# Side-chain changes in a minibinder against an Anaerolineae tetratricopeptide repeat protein

The target was a tetratricopeptide repeat protein from Anaerolineae.

Target sequence: MPKSKHNRKDKRRNKGGPPARRRLPEGLQLRSFTISDEIDHSYQPGIPDELAEATIMLREGRVKEAKAAFERIIEREPCAREAYLNLAVVHVHLGDEATAETLMRQTLEKFPDYAMPRINLAKTYLHRRQIKEAKEMLLPLDESRKFTSIEFQGYAATWSDILKAEGDSAAAESWKRMLYDVMLKNPAMFR

Starting minibinder: MEIYLMNNDEEFAYKYIQILREYKGDIEKLLKEIKELIKKYPNVSDETLQFAADLLIQVLEEVSA

Backbone model:
């Protein structure tokens, strides 16, 4: 449902941090985000279960097994964007930062509307203290887009860290409070 | 199932919120789990620990009401 229609024409690109509400020019801004885990794509039968299993392997530290599993998923379902993303994360766990970044960029190129590679690249840039590059990764993620719960979690946390690195502790705190409050109050969504 | 790259403070906060959500009134168990988590994350920022304290107070007020 559209909530705001009032600064419709002067929607100037606010590049100094998380976009304010479209009608609010500066300062700490109240945000209205759409968070939904509703699936709007389908894969071949069995692929979702294989993705879940491989992701569990990776979280358990079974990195080489997870790698092989994600590679097999990609062979059978070339559109399984989660497998490409998590294969890049596998290389982080293997200590292969160059391959991880290359794979993350390839995931973004293949799936331009997929938020997770942008979030992970932004965190990589932030770790290297490349604040401008981190912001450039996140800025195309318009506040009006649908975020999954995990996308919103990463998006908000990364924006908060960017703002803190820029010295805007008040805005950073506001983002982090909003995130932790929504996570605490929505256990079914933020498991 | 996506994985994003959490930093140390984010990992702490994520696990801390899980502990809070699982609290069912056993305060001794809650505090023990929190102590163990803090021991595993000795380098968590003071700012994040303050957020954690605020969340704990909020949860205890809601359950004990």
């Amino acid at each position: 449902m559209p909530k705001s229609k009032h600064n419709r024409k002067d929607k100037r690109r606010n590049k100094g941090g998380p976009p304010a509400r479209r009608r609010l020019p500066e300062g700490l801004q109240l945000r209205s985000f759409t968070i939904s885990d509703e699936i709007d794509h389908s894969y071949q039968p069995g692929i979702p279960d294989e993705l879940a299993e491989a992701t569990i392997m990776l979280r358990e530290g079974r990195v080489k097994e997870a790698k092989a599993a994600f590679e097999r998923i990609i062979e059978r379902e070339p559109c399984a964007r989660e497998a490409y993303l998590n294969l890049a994360v596998v290389h982080v766990h293997l200590g292969d930062e160059a391959t991880a970044e290359t794979l993350m960029r390839q995931t973004l190129e293949k799936f331009p509307d997929y938020a997770m590679p942008r979030i992970n690249l932004a965190k990589t840039y932030l770790h290297r203290r490349q604040i401008k590059e981190a912001k450039e990764m996140l800025l195309p993620l318009d506040e009006s887009r649908k975020f999954t719960s995990i996308e919103f979690q990463g998006y908000a946390a990364t924006w908060s860290d960017i703002l803190k690195a820029e010295g805007d502790s008040a805005a950073a705190e506001s983002w982090k409070r909003m995130l932790y409050d929504v996570m605490l109050k929505n256990p079914a969504m933020f498991r | 199932m996506e994985i994003y790259l959490m930093n140390n403070d984010e990992e702490f906060a994520y696990k801390y919120i899980q502990i809070l959500r699982e609290y069912k009134g056993d305060i001794e168990k809650l505090l023990k789990e929190i102590k163990e988590l803090i021991k595993k994350y000795p380098n968590v920022s003071d700012e994040t620990l303050q957020f954690a304290a605020d969340l704990l107070i909020q949860v205890l007020e809601e359950v004990s009401a």

All structures and changes in binding described here were predicted by computation, and none was measured.

## E2K+F51W

E2K+F51W was predicted to diminish binding greatly relative to the starting design, which remained the parent sequence. In the binder's N-terminal loop, Glu2 had hydrogen-bonded to target Tyr114, despite lying near the target's acidic Glu82 and Glu151. Binder Phe51, in helix 3, had rested against target Glu173, Lys176, Arg177 and Tyr180. The mutant could not be placed reliably on the target, so the effects of the charge reversal and the larger ring could not be traced.

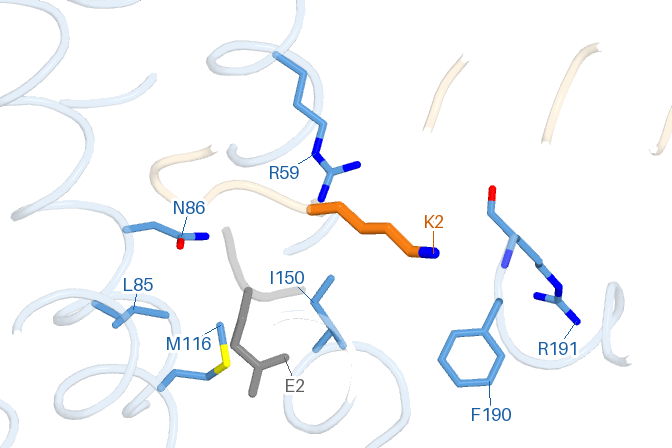
E2K, with the mutant laid onto the earlier pose near target Leu85, Met116 and Ile150; the old side chain is gray, the new one orange and target residues blue. These views use one predicted model apiece and draw its polar contacts as dashes; a bond that most other predictions lack is treated as absent in the text.

## E10R

The E10R mutant ranked far lower than the parent sequence. Binder Glu10, in helix 1, had formed a salt bridge with target Lys123 while touching Ala157 and lying close to Asp161. No dependable pose emerged for the mutant. Arginine might have complemented Asp161, but it would also have faced Lys123 with a like charge, which suggested that the salt bridge mattered more.

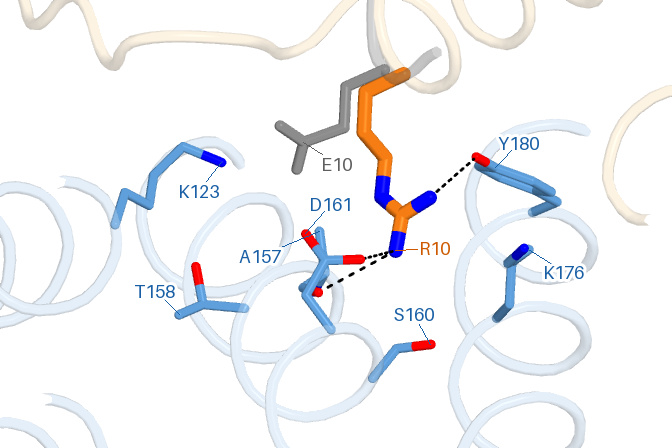
E10R near target Lys123, Ala157 and Asp161.

## Y4F+I38E

With Y4F+I38E, the design ranked higher and became the parent sequence. In the binder's N-terminal loop, Phe4 gave up the tyrosine's hydrogen bond to target Gln153 but kept its packing against Met116, Lys123, Ile150, Gln153 and Gly154. The ring therefore seemed sufficient without its hydroxyl. Binder position 38, in helix 2, had no lasting target contact as either residue. Elsewhere, the backbone of binder Leu5 gained a hydrogen bond to target Lys123. Neither change was tested alone, so the gain belonged to the pair.

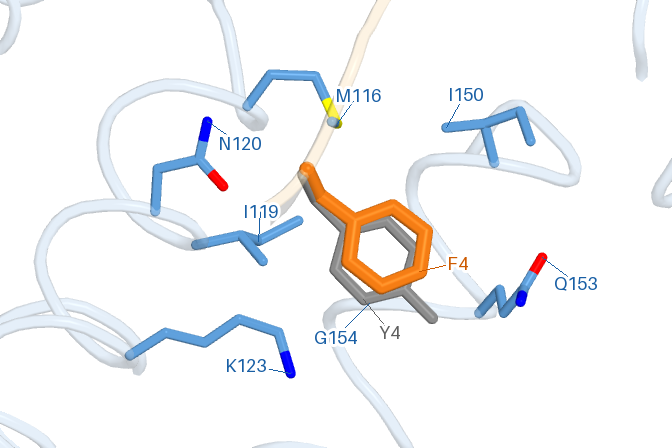
Y4F among target Met116, Lys123, Ile150, Gln153 and Gly154.

## E2T+I3Y+F4Y

E2T+I3Y+F4Y was predicted to diminish binding. Binder Thr2 lacked the glutamate's hydrogen bond to target Tyr114. Binder Ile3 had nestled among target Thr55, Leu58, Asn86 and Val89, whereas Tyr3 packed only against Val89 and lost the backbone hydrogen bond to Asn86. The restored binder Tyr4 did not recover its bond to target Gln153. A looser grip by the N-terminal loop probably explained the decline, though the changes could not be separated.

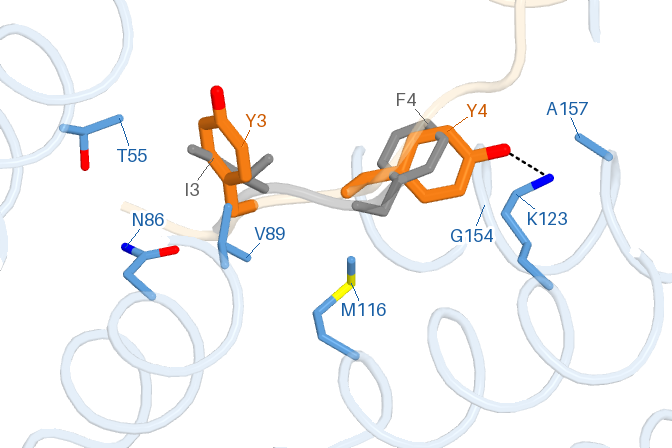
I3Y and F4Y near target Thr55, Asn86, Val89, Met116 and Lys123.

## R21E

R21E ranked lower than the parent sequence. From helix 1, binder Arg21 had packed against target Leu184 and Pro187 and hydrogen-bonded to the backbone of Pro187, Met189 and Phe190. Glu21 retained only the Pro187 packing. Glutamate cannot donate hydrogen bonds to backbone carbonyls, and that loss apparently outweighed any relief from repulsion by target Arg191.

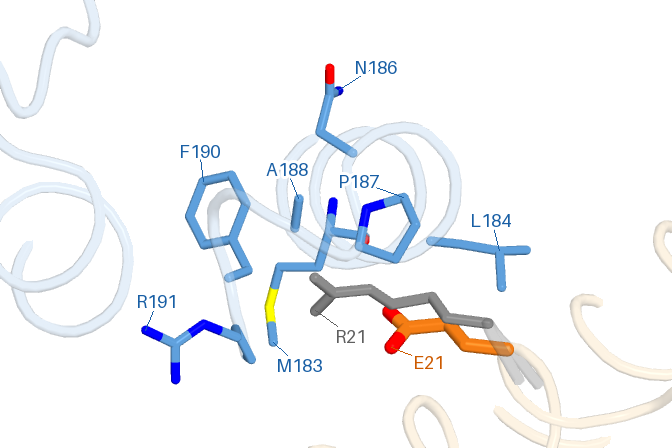
R21E beside target Leu184, Pro187, Phe190 and Arg191.

## A13F+Y14W

A large loss of binding was predicted for A13F+Y14W, both in binder helix 1. Phe13 touched target Tyr180, as the alanine had. Trp14 added packing against target Gln153 and Met183 but lacked the tyrosine's hydrogen bond to the Arg191 backbone. Nearby, binder Ile17 lost contact with target Tyr180, and binder Arg21 with target Leu184. The added bulk may have disturbed the seating of the helix.

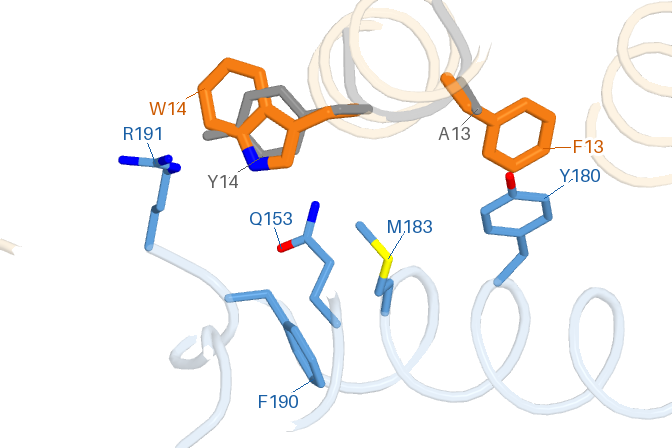
A13F and Y14W near target Gln153, Tyr180, Met183 and Arg191.

## Y14R+R21M+V59E

The mutant carrying Y14R+R21M+V59E ranked lower. Binder Arg14 hydrogen-bonded to target Gln153 instead of engaging Arg191. Binder Met21 packed against target Met183, Pro187 and Phe190 but made none of the arginine's hydrogen bonds. In helix 3, binder Glu59 still touched target Leu184, now setting a charge against a nonpolar side chain. Any of these could have contributed.

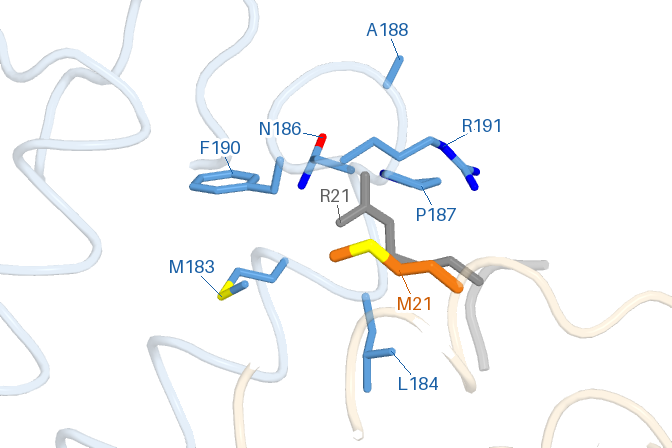
R21M near target Met183, Pro187 and Phe190.

## E2K+L5V+E10L

E2K+L5V+E10L was predicted to diminish binding sharply, and the modelled pose was too uncertain to interpret. In the parent sequence, binder Leu5 had packed against target Val89, Val92 and Asn120, a patch that the shorter valine might fill less well. The other changes removed the glutamates that bonded to target Tyr114 and Lys123. Leu5's own importance thus remained unresolved.

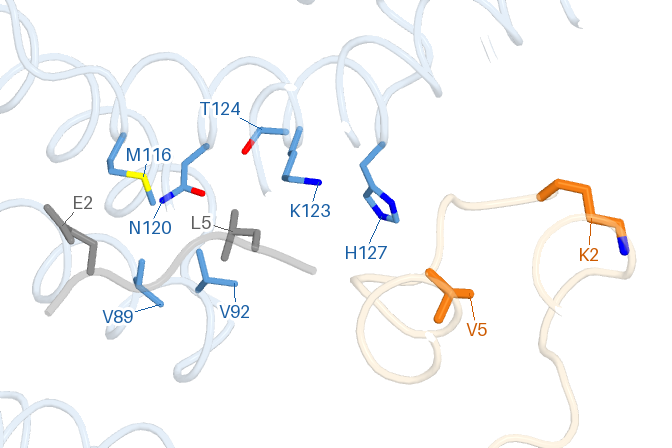
E2K and L5V, with the mutant laid onto the earlier pose near target Val89, Val92, Met116 and Asn120.

## E10L+Q18Y

E10L+Q18Y ranked far below the parent sequence. Binder Leu10 lost the salt bridge to target Lys123 and only grazed Ala157, Leu179 and Tyr180. Further along helix 1, Tyr18 brushed target Arg191 and lacked the glutamine's hydrogen bond to the Phe190 backbone. Binder Ile3 also lost its backbone bond to target Asn120. Together with E10R, this pointed to a need for an acid at binder position 10, although Q18Y was a confounding change.

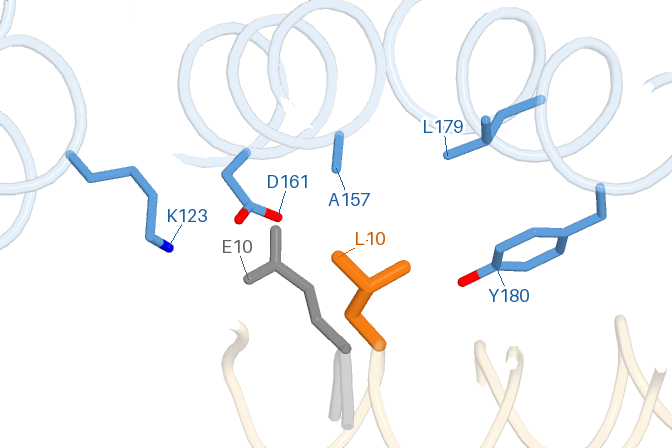
E10L near target Lys123, Ala157, Leu179 and Tyr180.

## Q58V

Q58V left predicted binding essentially unchanged, and the parent sequence was kept. Binder Gln58, in helix 3, had hydrogen-bonded to target Asp181, while Val58 made only glancing contact with Leu184. That bond seemed to be worth little, as is common where water can replace a polar partner.

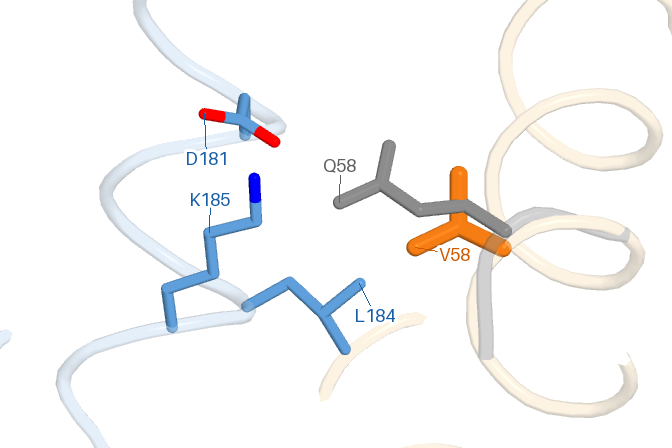
Q58V near target Asp181, Leu184 and Lys185.

## E2Q+I17Y

For E2Q+I17Y, the ranking fell steeply. Binder Gln2 kept the hydrogen bond to target Tyr114 and removed the like-charge pairing with Glu82 and Glu151. Binder Ile17, in helix 1, had fitted against target Tyr180, Met183 and Leu184, but Tyr17 touched Met183 and Arg191 instead. The binder shifted, its Ala13 leaving target Tyr180 and its Tyr14 losing the bond to target Arg191. A poor fit of the new ring was a plausible cause, though E2Q could not be excluded.

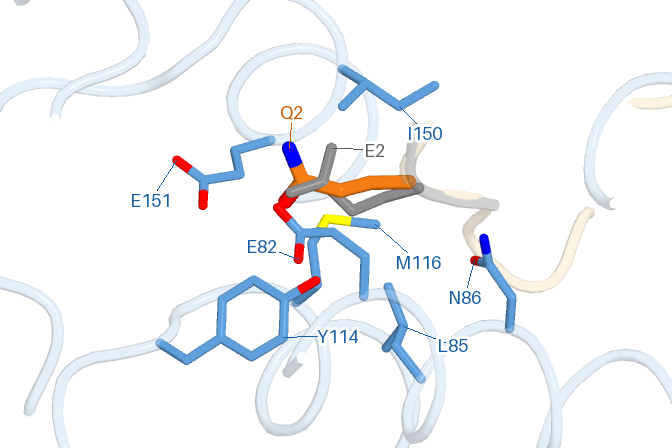
E2Q near target Glu82, Tyr114, Met116 and Glu151.

## E10D

E10D was predicted to boost binding and was carried into the parent sequence. Binder Asp10 preserved the salt bridge with target Lys123, remained near Asp161 and no longer packed against Ala157. The backbone bond from binder Leu5 to target Lys123 also disappeared. These contacts did not explain the gain, though the shorter acid may have held the salt bridge with less loss of flexibility.

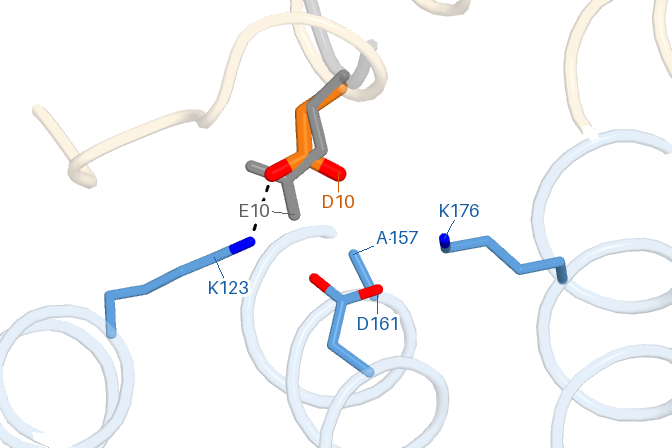
E10D near target Lys123, Ala157 and Asp161.

## A53G

The A53G mutant ranked about level with the parent sequence and was not adopted. Binder position 53, in helix 3, had no persistent target contact before or after. Glycine tends to destabilize helices, but no such cost was apparent in the ranking.

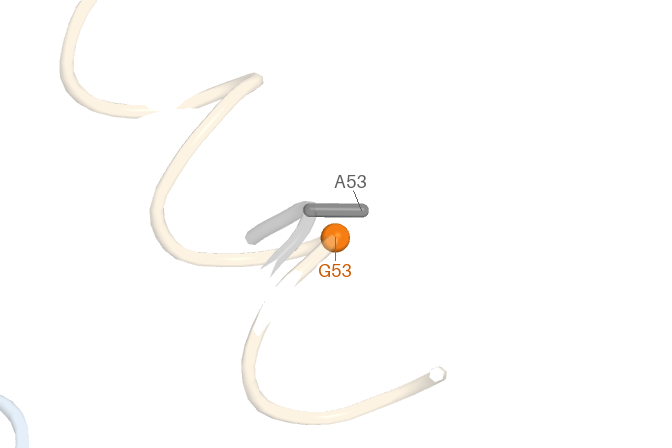
A53G, with no target residue close enough to be drawn.

## I27E+E47M+F51I

I27E+E47M+F51I ranked higher, and all three changes entered the parent sequence. In binder helix 3, Met47 exchanged the glutamate's salt bridge with target Lys164 for packing against Ser169, Ala172 and Glu173, also removing a like-charge pairing with Glu173. Binder Ile51 touched the same target residues as the phenylalanine had, and binder Thr48 gained a hydrogen bond to target Lys176. Binder position 27, in helix 2, stayed clear of the target. Helix 3 may have settled more snugly, but no change was isolated.

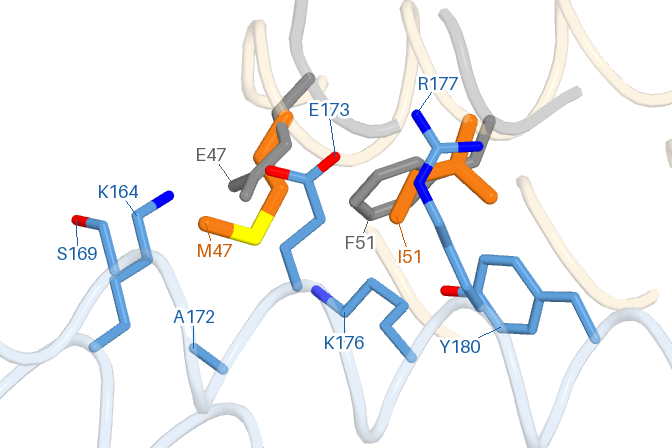
E47M and F51I near target Lys164, Ser169, Ala172, Glu173, Lys176, Arg177 and Tyr180.

## Q18Y+R21N

Little difference in binding was predicted for Q18Y+R21N, so the parent sequence stood. Binder Tyr18 lost the glutamine's hydrogen bond to the backbone of target Arg191 and found no stable replacement. Binder Asn21 kept the packing against target Pro187 and bonded to the backbone of Leu184 instead of Met183 and Phe190. Unlike glutamate or methionine, asparagine is a hydrogen-bond donor, which may explain why it was tolerated. The result also suggested that E10L had driven the earlier decline of E10L+Q18Y.

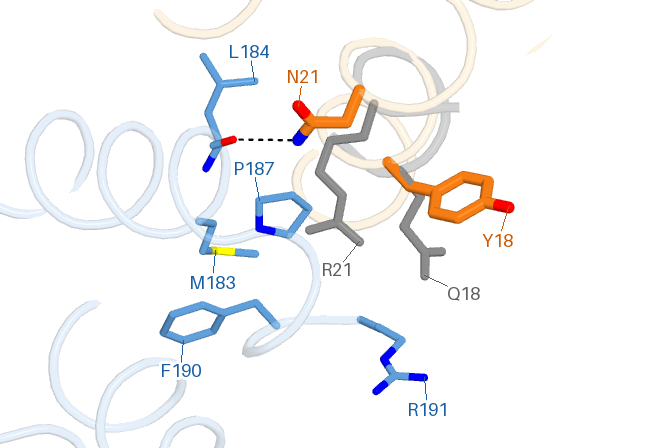
Q18Y and R21N near target Leu184, Pro187, Phe190 and Arg191.

## I17W+I51M+V59I

I17W+I51M+V59I was predicted to diminish binding and was not retained. Binder Trp17 kept the isoleucine's contacts, reached target Phe190 and hydrogen-bonded to the Met183 backbone. However, binder Tyr14, Gln18 and Arg21 each lost a contact with the target's C-terminal region. Binder Met51 no longer touched target Glu173, while binder Ile59 stayed against target Leu184. As with Tyr17, a large ring may have displaced its neighbors, although the helix 3 changes could also have contributed.

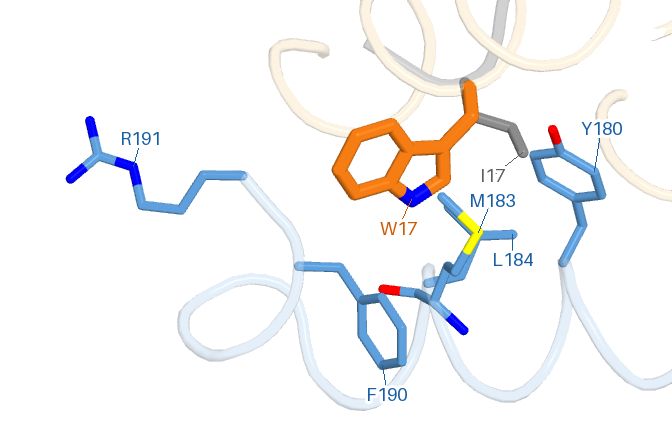
I17W near target Tyr180, Met183, Leu184 and Phe190.

## Final design and interface preferences

The best design carried Y4F+E10D+I27E+I38E+E47M+F51I. It ranked far higher than the starting design, and its interface was predicted with confidence.

Final sequence: MEIFLMNNDDEFAYKYIQILREYKGDEEKLLKEIKELEKKYPNVSDMTLQIAADLLIQVLEEVSA

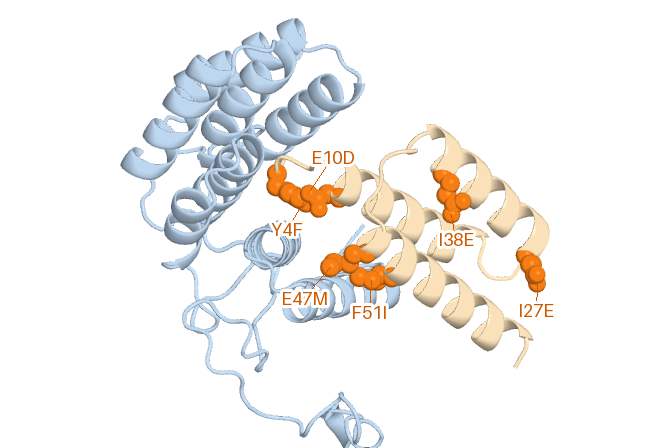
The final complex, with the target pale blue, the binder pale orange and side chains that differ from the start shown as orange spheres.

In the binder's N-terminal loop, the predictions favored nonpolar side chains: Ile3 against target Leu58 and Val89, Phe4 against Ile150 and Gly154, and Leu5 against Val89 and Val92. Backbone hydrogen bonds to target Asn86 and Asn120 anchored this stretch. Every mutant replacing binder Glu2 ranked lower despite its acidic surroundings, though all carried other changes.

In helix 1, the clearest preference was for an acid at binder position 10, ideally aspartate, facing target Lys123. Binder Ala13, Ile17 and Leu20 covered the patch formed by target Tyr180, Met183 and Leu184. The predictions also favored keeping binder Tyr14 against target Arg191, and a hydrogen-bond donor such as arginine or asparagine at binder position 21 to reach the target backbone.

In helix 3, they favored binder Met47 and Ile51, as part of a combined change, along the target surface from Ser169 to Tyr180. Binder Asp54 paired with target Arg177, and binder Leu55 and Val59 covered target Tyr180 and Leu184. Binder positions 18, 53 and 58 appeared tolerant. The predictions argued against a basic or nonpolar residue at binder position 10, an acid at 21 and, less certainly because they came with other changes, larger rings at 3, 13, 14, 17 and 51.